# Editing a nanobody against a stress-response A/B barrel protein

The target is a stress-response A/B barrel domain-containing protein, and the binder is a nanobody, a single antibody variable domain.

Target sequence: MIKHIVMWKLKEQAEGADRATNAREMKRRLDECATVVPGILTFEVTLAQPDLEATYDVVLYSEFADRAALEGYIKHPTHQAVVPFIGAIREGRQCMDYEV

Starting nanobody: QVQLQESGGGLVQAGGSLRLSCTTSGRTSSIRVGSWFRQAPGEEREFVGAINWSDDYTYYADSVKGRFTISRDNAKNTFYLQMNSLKTEDTAVYYCAALVASRSPNTYSIRPYWGQGTQVTVSS

The two are predicted to dock like this:
């Protein structure tokens, strides 16, 4: 099983929208990726909550059956279509993948 | 919120076939993926295969490709594992899981709900 955890910090303004608007649109697009490969075992996209500590704006927590499932997700057209948008609106990305 | 029950396990000779069923109940409209895992004594639970609810696309572990097939019957809230050309190393407790969607204003998640397991024993 592969765990794939990513946190993003978003620009205050990008793509004609503010951070909050871009966070919601990013989440909407990432949510479409949740079942693109059946080897995805857990997939959770969460926005920072105002009454909980958050140093990042968006988090993805995901688990994959194996490395091939993770690669299939990364290469899937739906995921690839989101990548340029995320790149345009983010100012930081932290990621940790690990096998259990 | 979602309950699963496996059935169809048992004893079978090597080279034989067996069909497992996973019957789902509760909030089944939120199910997105059905999957099968197995666990042999003293080993960790291992992924066997999965079926996507939206398009019936299937994905299998290398160890079972070409021998095992997953299918589903929407009318019966049931998905299946057809196991052919069984080997003694296929002996395990088989678990089904349903990946269930949950959505709130801040969070979208897909996470598994598990059955209790059914024993499959392949004798030589």
């Amino acid at each position: 099983m592969i765990k794939h955890i990513v946190m993003w910090k978003l620009k205050e303004q990008a793509e004609g929208a503010d951070r909050a608007t871009n966070a919601r649109e990013m989440k909407r697009r990432l949510d479409e990726c949740a079942t693109v490969v059946p080897g995805i075992l857990t997939f959770e996209v969460t926005l920072a909550q105002p009454d909980l500590e958050a140093t990042y704006d968006v988090v993805l927590y995901s688990e994959f059956a194996d490395r091939a499932a993770l690669e299939g997700y990364i290469k899937h057209p739906t995921h690839q279509a989101v990548v340029p948008f995320i790149g345009a609106i983010r100012e930081g990305r932290q990621c940790m993948d690990y096998e259990v | 919120q979602v309950q699963l029950q496996e059935s169809g396990g048992g004893l079978v000779q090597a080279g034989g076939s067996l069909r497992l069923s996973c019957t789902t109940s509760g909030r089944t409209s939120s199910i997105r993926v059905g999957s099968w895992f197995r666990q042999a004594p003293g080993e960790e639970r291992e992924f066997v295969g999965a079926i996507n609810w939206s398009d019936d696309y299937t994905y299998y572990a290398d160890s079972v490709k070409g021998r095992f097939t997953i299918s589903r019957d929407n009318a019966k809230n049931t998905f299946y594992l057809q196991m052919n050309s069984l080997k003694t190393e296929d002996t395990a407790v088989y678990y089904c899981a349903a990946l269930v969607a949950s959505r709130s204003p801040n969070t979208y998640s897909i996470r598994p709900y598990w059955g209790q397991g059914t024993q499959v024993t392949v004798s030589s």

The site on the target spans a helix bearing Lys27, Asp31 and Ala34, a loop from Thr35 to Ile40, and a strand from Leu41 to Leu47. Gln49, Pro50 and the stretch from Ala65 to Ala69 flank it. Numbering is sequential along each chain and follows no antibody scheme.

Every structure and binding verdict here comes from computation, with no experiment behind it. Each design edits the best sequence so far, called the template, and is compared with it.

## L99V

Shortening Leu99 in the binder's CDR3 loop to valine is predicted to be harmful. Leucine rests against the target's Leu41, while the variant has no reliable placement. Valine is also hydrophobic, but it may be too short to reach this partner.

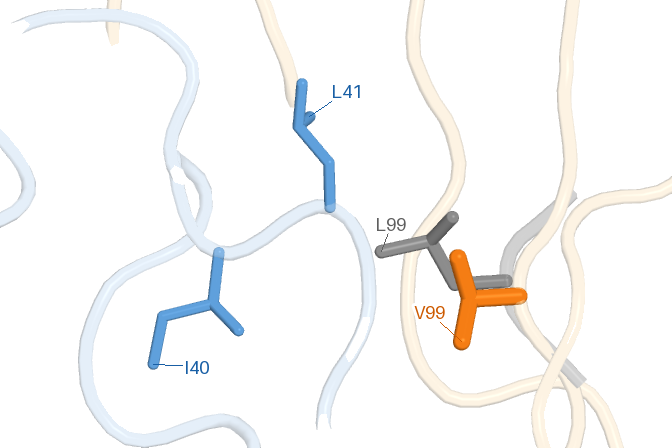
L99V near target Ile40 and Leu41, with the variant laid onto the earlier pose, the old side chain gray, the new one orange and target residues blue. These views use one predicted model apiece and draw its polar contacts as dashes; the description keeps to bonds found in a majority of the models.

## N106Y

With N106Y in CDR3, the modelled interface improves greatly. Asparagine touches the target's Gln49 and hydrogen-bonds to the Leu47 backbone through both its main chain and its side chain. Tyrosine keeps the main-chain bond and lies against both Gln49 and Pro50, while binder Ser109 gains a hydrogen bond to target Glu44. The ring's broader packing probably outweighs the lost side-chain bond. This design becomes the template.

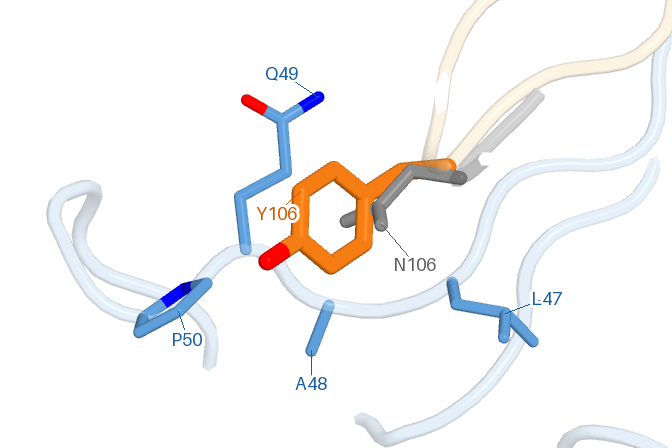
N106Y beside target Leu47, Ala48, Gln49 and Pro50.

## Y106F

Removing the new tyrosine's hydroxyl with Y106F is predicted to be harmless, though no gain. Phenylalanine makes the same backbone bond to target Leu47 and covers Gln49 and Pro50, which suggests that the ring is the useful part. The template keeps tyrosine.

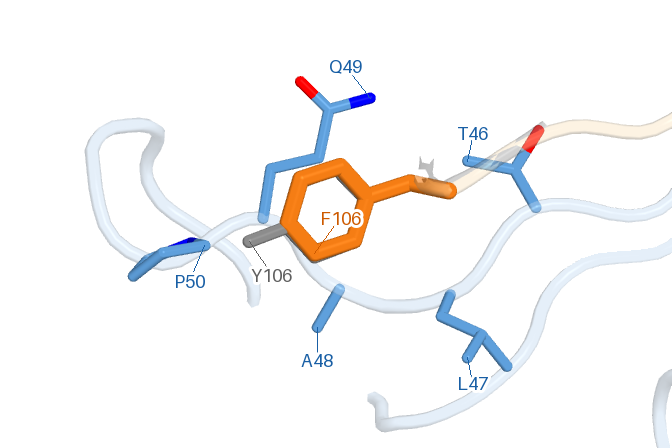
Y106F alongside the target segment from Thr46 to Pro50.

## R111L

The CDR3 edit R111L scores far below the template. Arginine only grazes the target's Leu41 and Thr42, and the leucine variant cannot be placed with confidence. Such light contacts do not explain the loss, although a positive charge may be useful near the target's acidic Glu44.

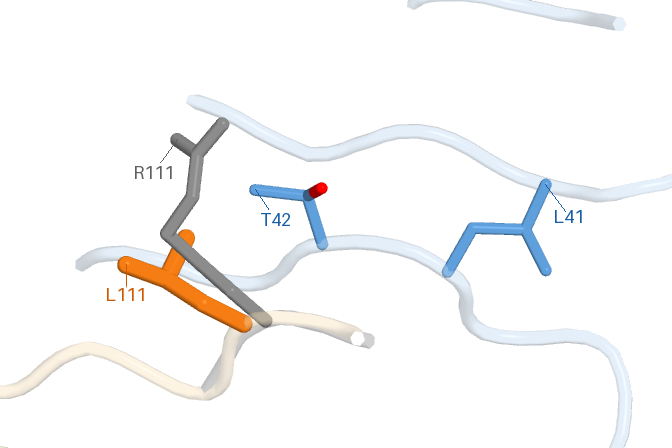
R111L near target Leu41 and Thr42.

## Y57S

In CDR2, Y57S is expected to enhance affinity. Tyr57 leans on the target's Pro38 in the starting design but has no consistent partner in the template, and serine merely brushes that proline. The contacts offer no clear cause; perhaps shedding an idle, bulky ring lets the loop settle. Ser57 is carried forward with Tyr106.

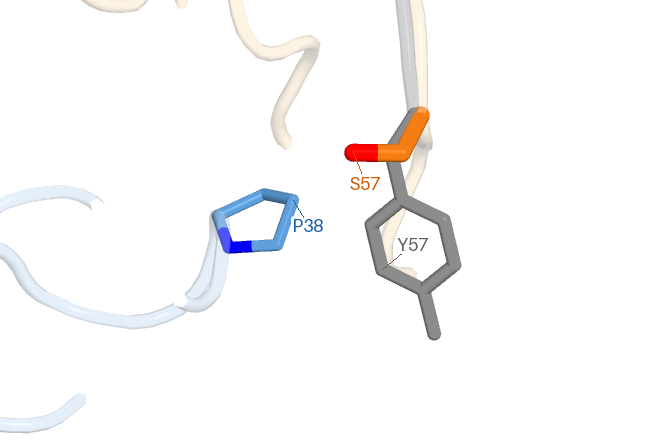
Y57S near target Pro38, with the old binder laid onto the new pose.

## R32Y

The calculation disfavors R32Y in CDR1. Both side chains rest on the target's Thr35, but in the variant, binder Tyr108 loses contact with target Ala34. A rigid ring may fit the end of this helix less easily than a flexible arginine does.

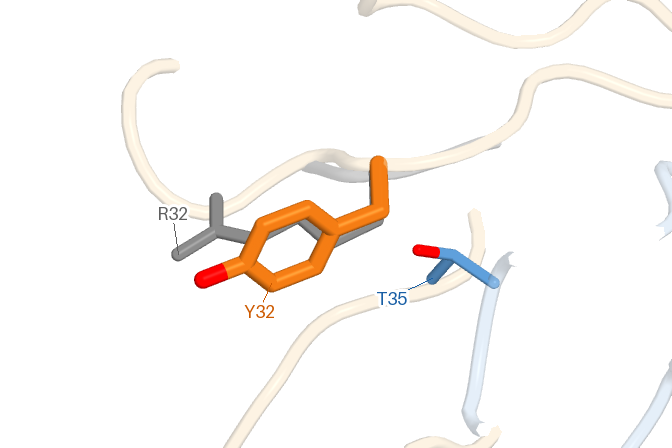
R32Y next to target Thr35.

## T107E

The modelled interface deteriorates sharply with T107E in CDR3. Threonine sits against the target's Glu44 and Thr46 and hydrogen-bonds to the latter, whereas glutamate yields no trustworthy pose. A longer, negatively charged side chain probably fits poorly here and repels Glu44.

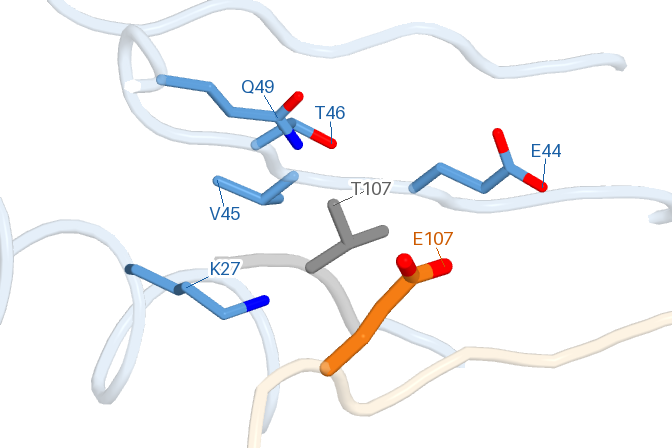
T107E among target Lys27, Glu44, Val45, Thr46 and Gln49.

## Y108H

One position along, Y108H is expected to reduce affinity. Tyrosine lies against Asp31 and Ala34 on the target helix, with its backbone bonded to Val45. Histidine keeps that bond and the Asp31 contact but trades Ala34 for Lys27, while binder Ile110 picks up Ala34. The smaller, more polar ring seems to cover the helix less well.

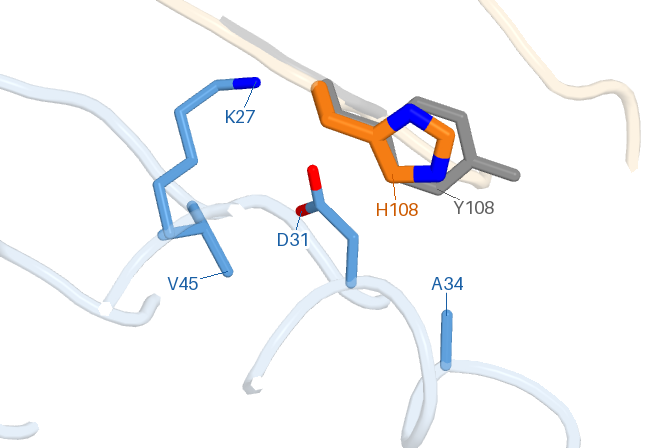
Y108H with target Lys27, Asp31, Ala34 and Val45.

## S109T

S109T, also in CDR3, scores about level with the template, which keeps serine. Both residues touch and hydrogen-bond to the target's Glu44, as their shared hydroxyl allows. Other contacts shuffle without net benefit: for example, binder Phe47 moves from target Leu41 and Ala65 to Pro38, and binder Asn52 loses its bond to the target's Thr35 backbone.

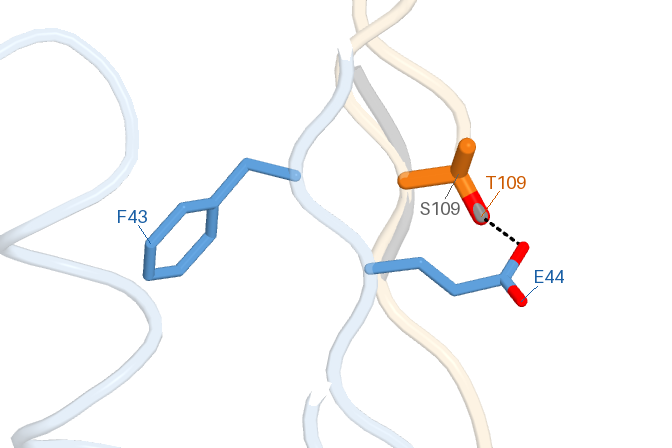
S109T beside target Phe43 and Glu44.

## L99W

Enlarging the binder's Leu99 to tryptophan is strongly disfavored. Leucine's contact with target Leu41 gives way to a complex with no dependable pose. Together with the valine result, this suggests a hydrophobic spot with narrow limits on size.

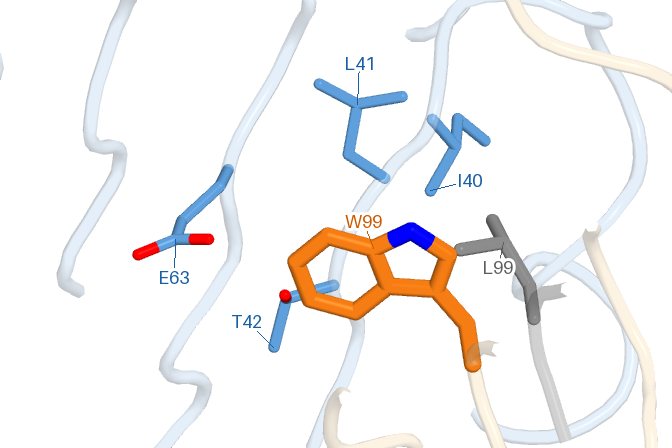
L99W near target Ile40, Leu41, Thr42 and Glu63.

## S109W

Tryptophan in place of the binder's Ser109 is predicted to be very harmful. It still touches the target's Glu44 but loses serine's hydrogen bond, and new contacts from binder Ile110 to target Ala34 and Phe43 do not compensate. Since threonine is tolerated, a small hydroxyl side chain appears to suit this carboxylate, though added bulk and the lost bond cannot be separated as causes.

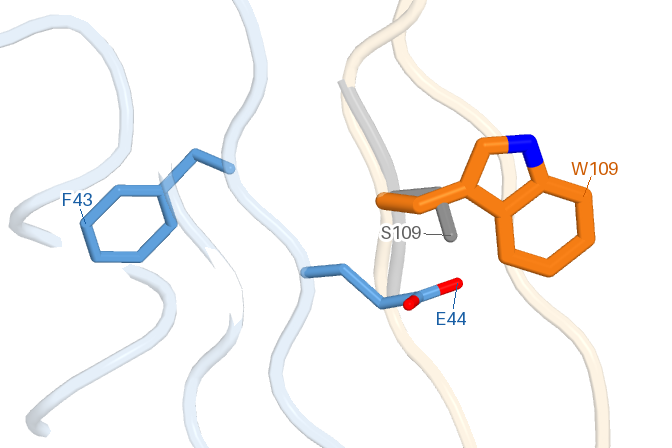
S109W beside target Phe43 and Glu44.

## P112I

Near the end of CDR3, P112I scores below the template. Proline skims the target's Leu41 and Thr42, isoleucine skims only Leu41, and binder Tyr59 loses its packing against target Asp66. With so little direct contact, proline may matter mainly by restraining the loop's shape.

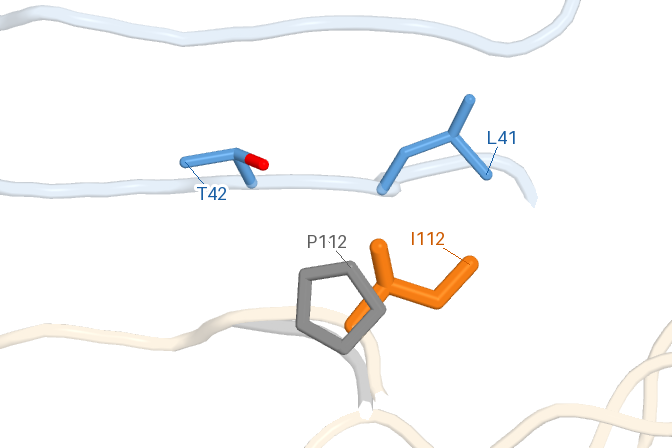
P112I near target Leu41 and Thr42.

## T107H

Histidine at the binder's position 107 makes the modelled interface deteriorate. It retains threonine's contact with target Glu44 and the hydrogen bond to Thr46, but no longer nestles against Thr46. Binder Ser109 also loses its bond to Glu44, although the backbone of binder Ser104 gains one to target Lys27. Both replacements for Thr107 point toward a compact polar residue as the better fit on this strand.

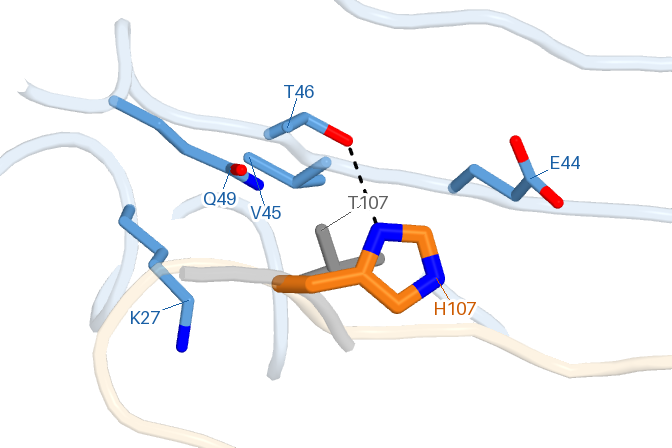
T107H among target Lys27, Glu44, Val45, Thr46 and Gln49.

## L99F

L99F is expected to reduce affinity substantially. Phenylalanine meets the target's Leu41 just as leucine does, so the contacts leave the drop unexplained. With a smaller side chain and both aromatics disfavored, leucine's particular size and shape seem to matter.

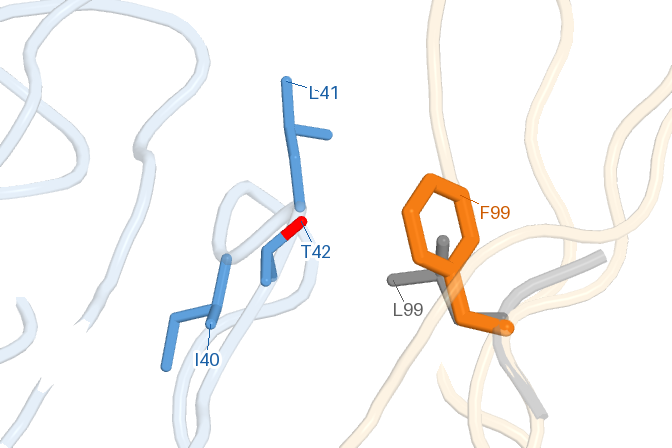
L99F near target Ile40, Leu41 and Thr42.

## I110L

The calculation strongly favors I110L in CDR3. Isoleucine touches the target's Thr35, whereas leucine settles among the hydrophobic Ala34, Ile40 and Phe43, preserving the backbone bond to Phe43. Binder Leu99 now reaches Ile40 and binder Tyr108 reaches Phe43, while Ser109 loses packing against target Glu44 but keeps its hydrogen bond.

Moving the side chain's branch one carbon outward probably lets the same volume fit better between helix and strand. Leu110 joins the template.

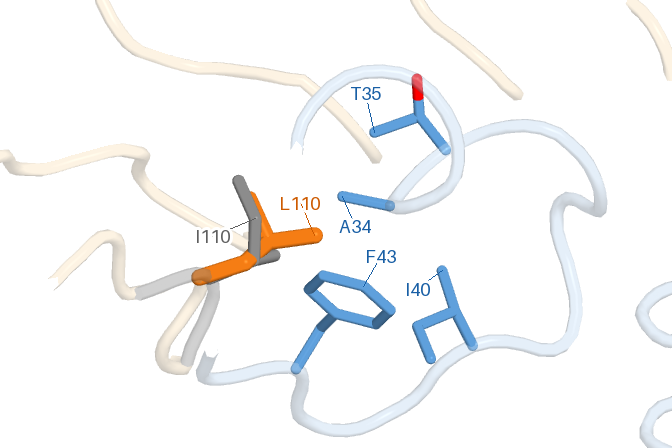
I110L among target Ala34, Thr35, Ile40 and Phe43.

## V33A

Trimming CDR1 with V33A leaves the prediction essentially unchanged. Valine has only glancing contact with the target's Thr35, Pro38 and Ile40, and alanine has no lasting partner. Binder Asn52 gains contact with Pro38, while Leu99 and Tyr108 lose target Ile40 and Phe43, respectively. The position appears peripheral, and valine stays.

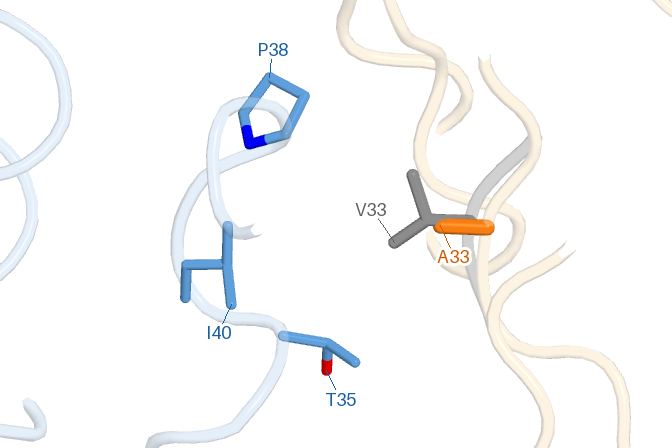
V33A near target Thr35, Pro38 and Ile40.

## Y59F

Y59F in CDR2 scores far below the template. The ring still covers the target's Pro38, Gly39 and Ala69, but both the hydrogen bond and the packing with Asp66 disappear. Binder Phe47 and Leu99 also lose target Leu41 and Ile40, respectively. Unlike the hydroxyl at position 106, this one has a charged partner and probably anchors its side of the interface.

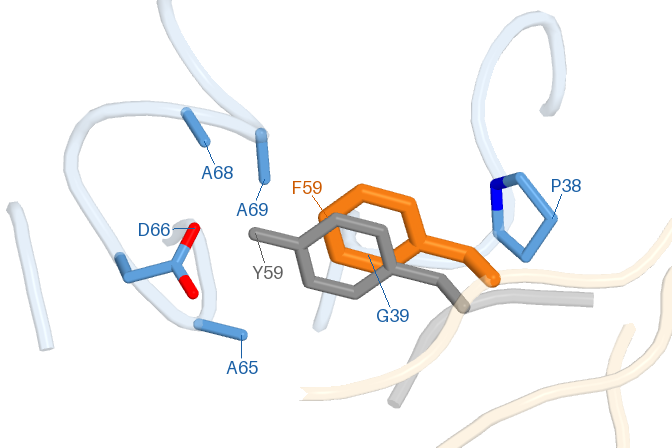
Y59F with target Pro38, Gly39, Ala65, Asp66, Ala68 and Ala69.

## The final design

The best design overall is Y57S/N106Y/I110L, which scores far above the start and has a confidently predicted interface.

Final sequence: QVQLQESGGGLVQAGGSLRLSCTTSGRTSSIRVGSWFRQAPGEEREFVGAINWSDDSTYYADSVKGRFTISRDNAKNTFYLQMNSLKTEDTAVYYCAALVASRSPYTYSLRPYWGQGTQVTVSS

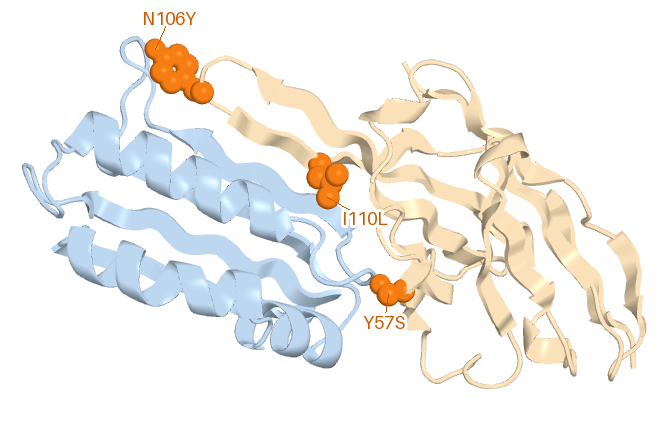
The final complex, with the target pale blue, the binder pale orange and the Y57S/N106Y/I110L side chains as orange spheres.

## What this target wants from a binder

The predictions favor a CDR3 that runs along the target strand, with binder positions 106, 108 and 110 making backbone hydrogen bonds to Leu47, Val45 and Phe43. Their side chains supply packing: an aromatic ring at 106 over Gln49 and Pro50, tyrosine at 108 against the helix, and leucine at 110 among Ala34, Ile40 and Phe43. Between them, small hydroxyl residues at 107 and 109 suit the target's Thr46 and Glu44.

Around this core, the calculation prefers binder Leu99 against target Ile40 and Leu41, and binder Tyr59 with its hydroxyl on Asp66. It also favors keeping the binder's Arg32, Pro112 and Arg111, the last of which forms a salt bridge with target Glu44 in the final model. Serine is preferred to tyrosine at 57, and position 33 accepts valine or alanine.

The changes predicted to hurt most are aromatics at 99, glutamate at 107, tryptophan at 109, leucine at 111 and removal of the Tyr59 hydroxyl.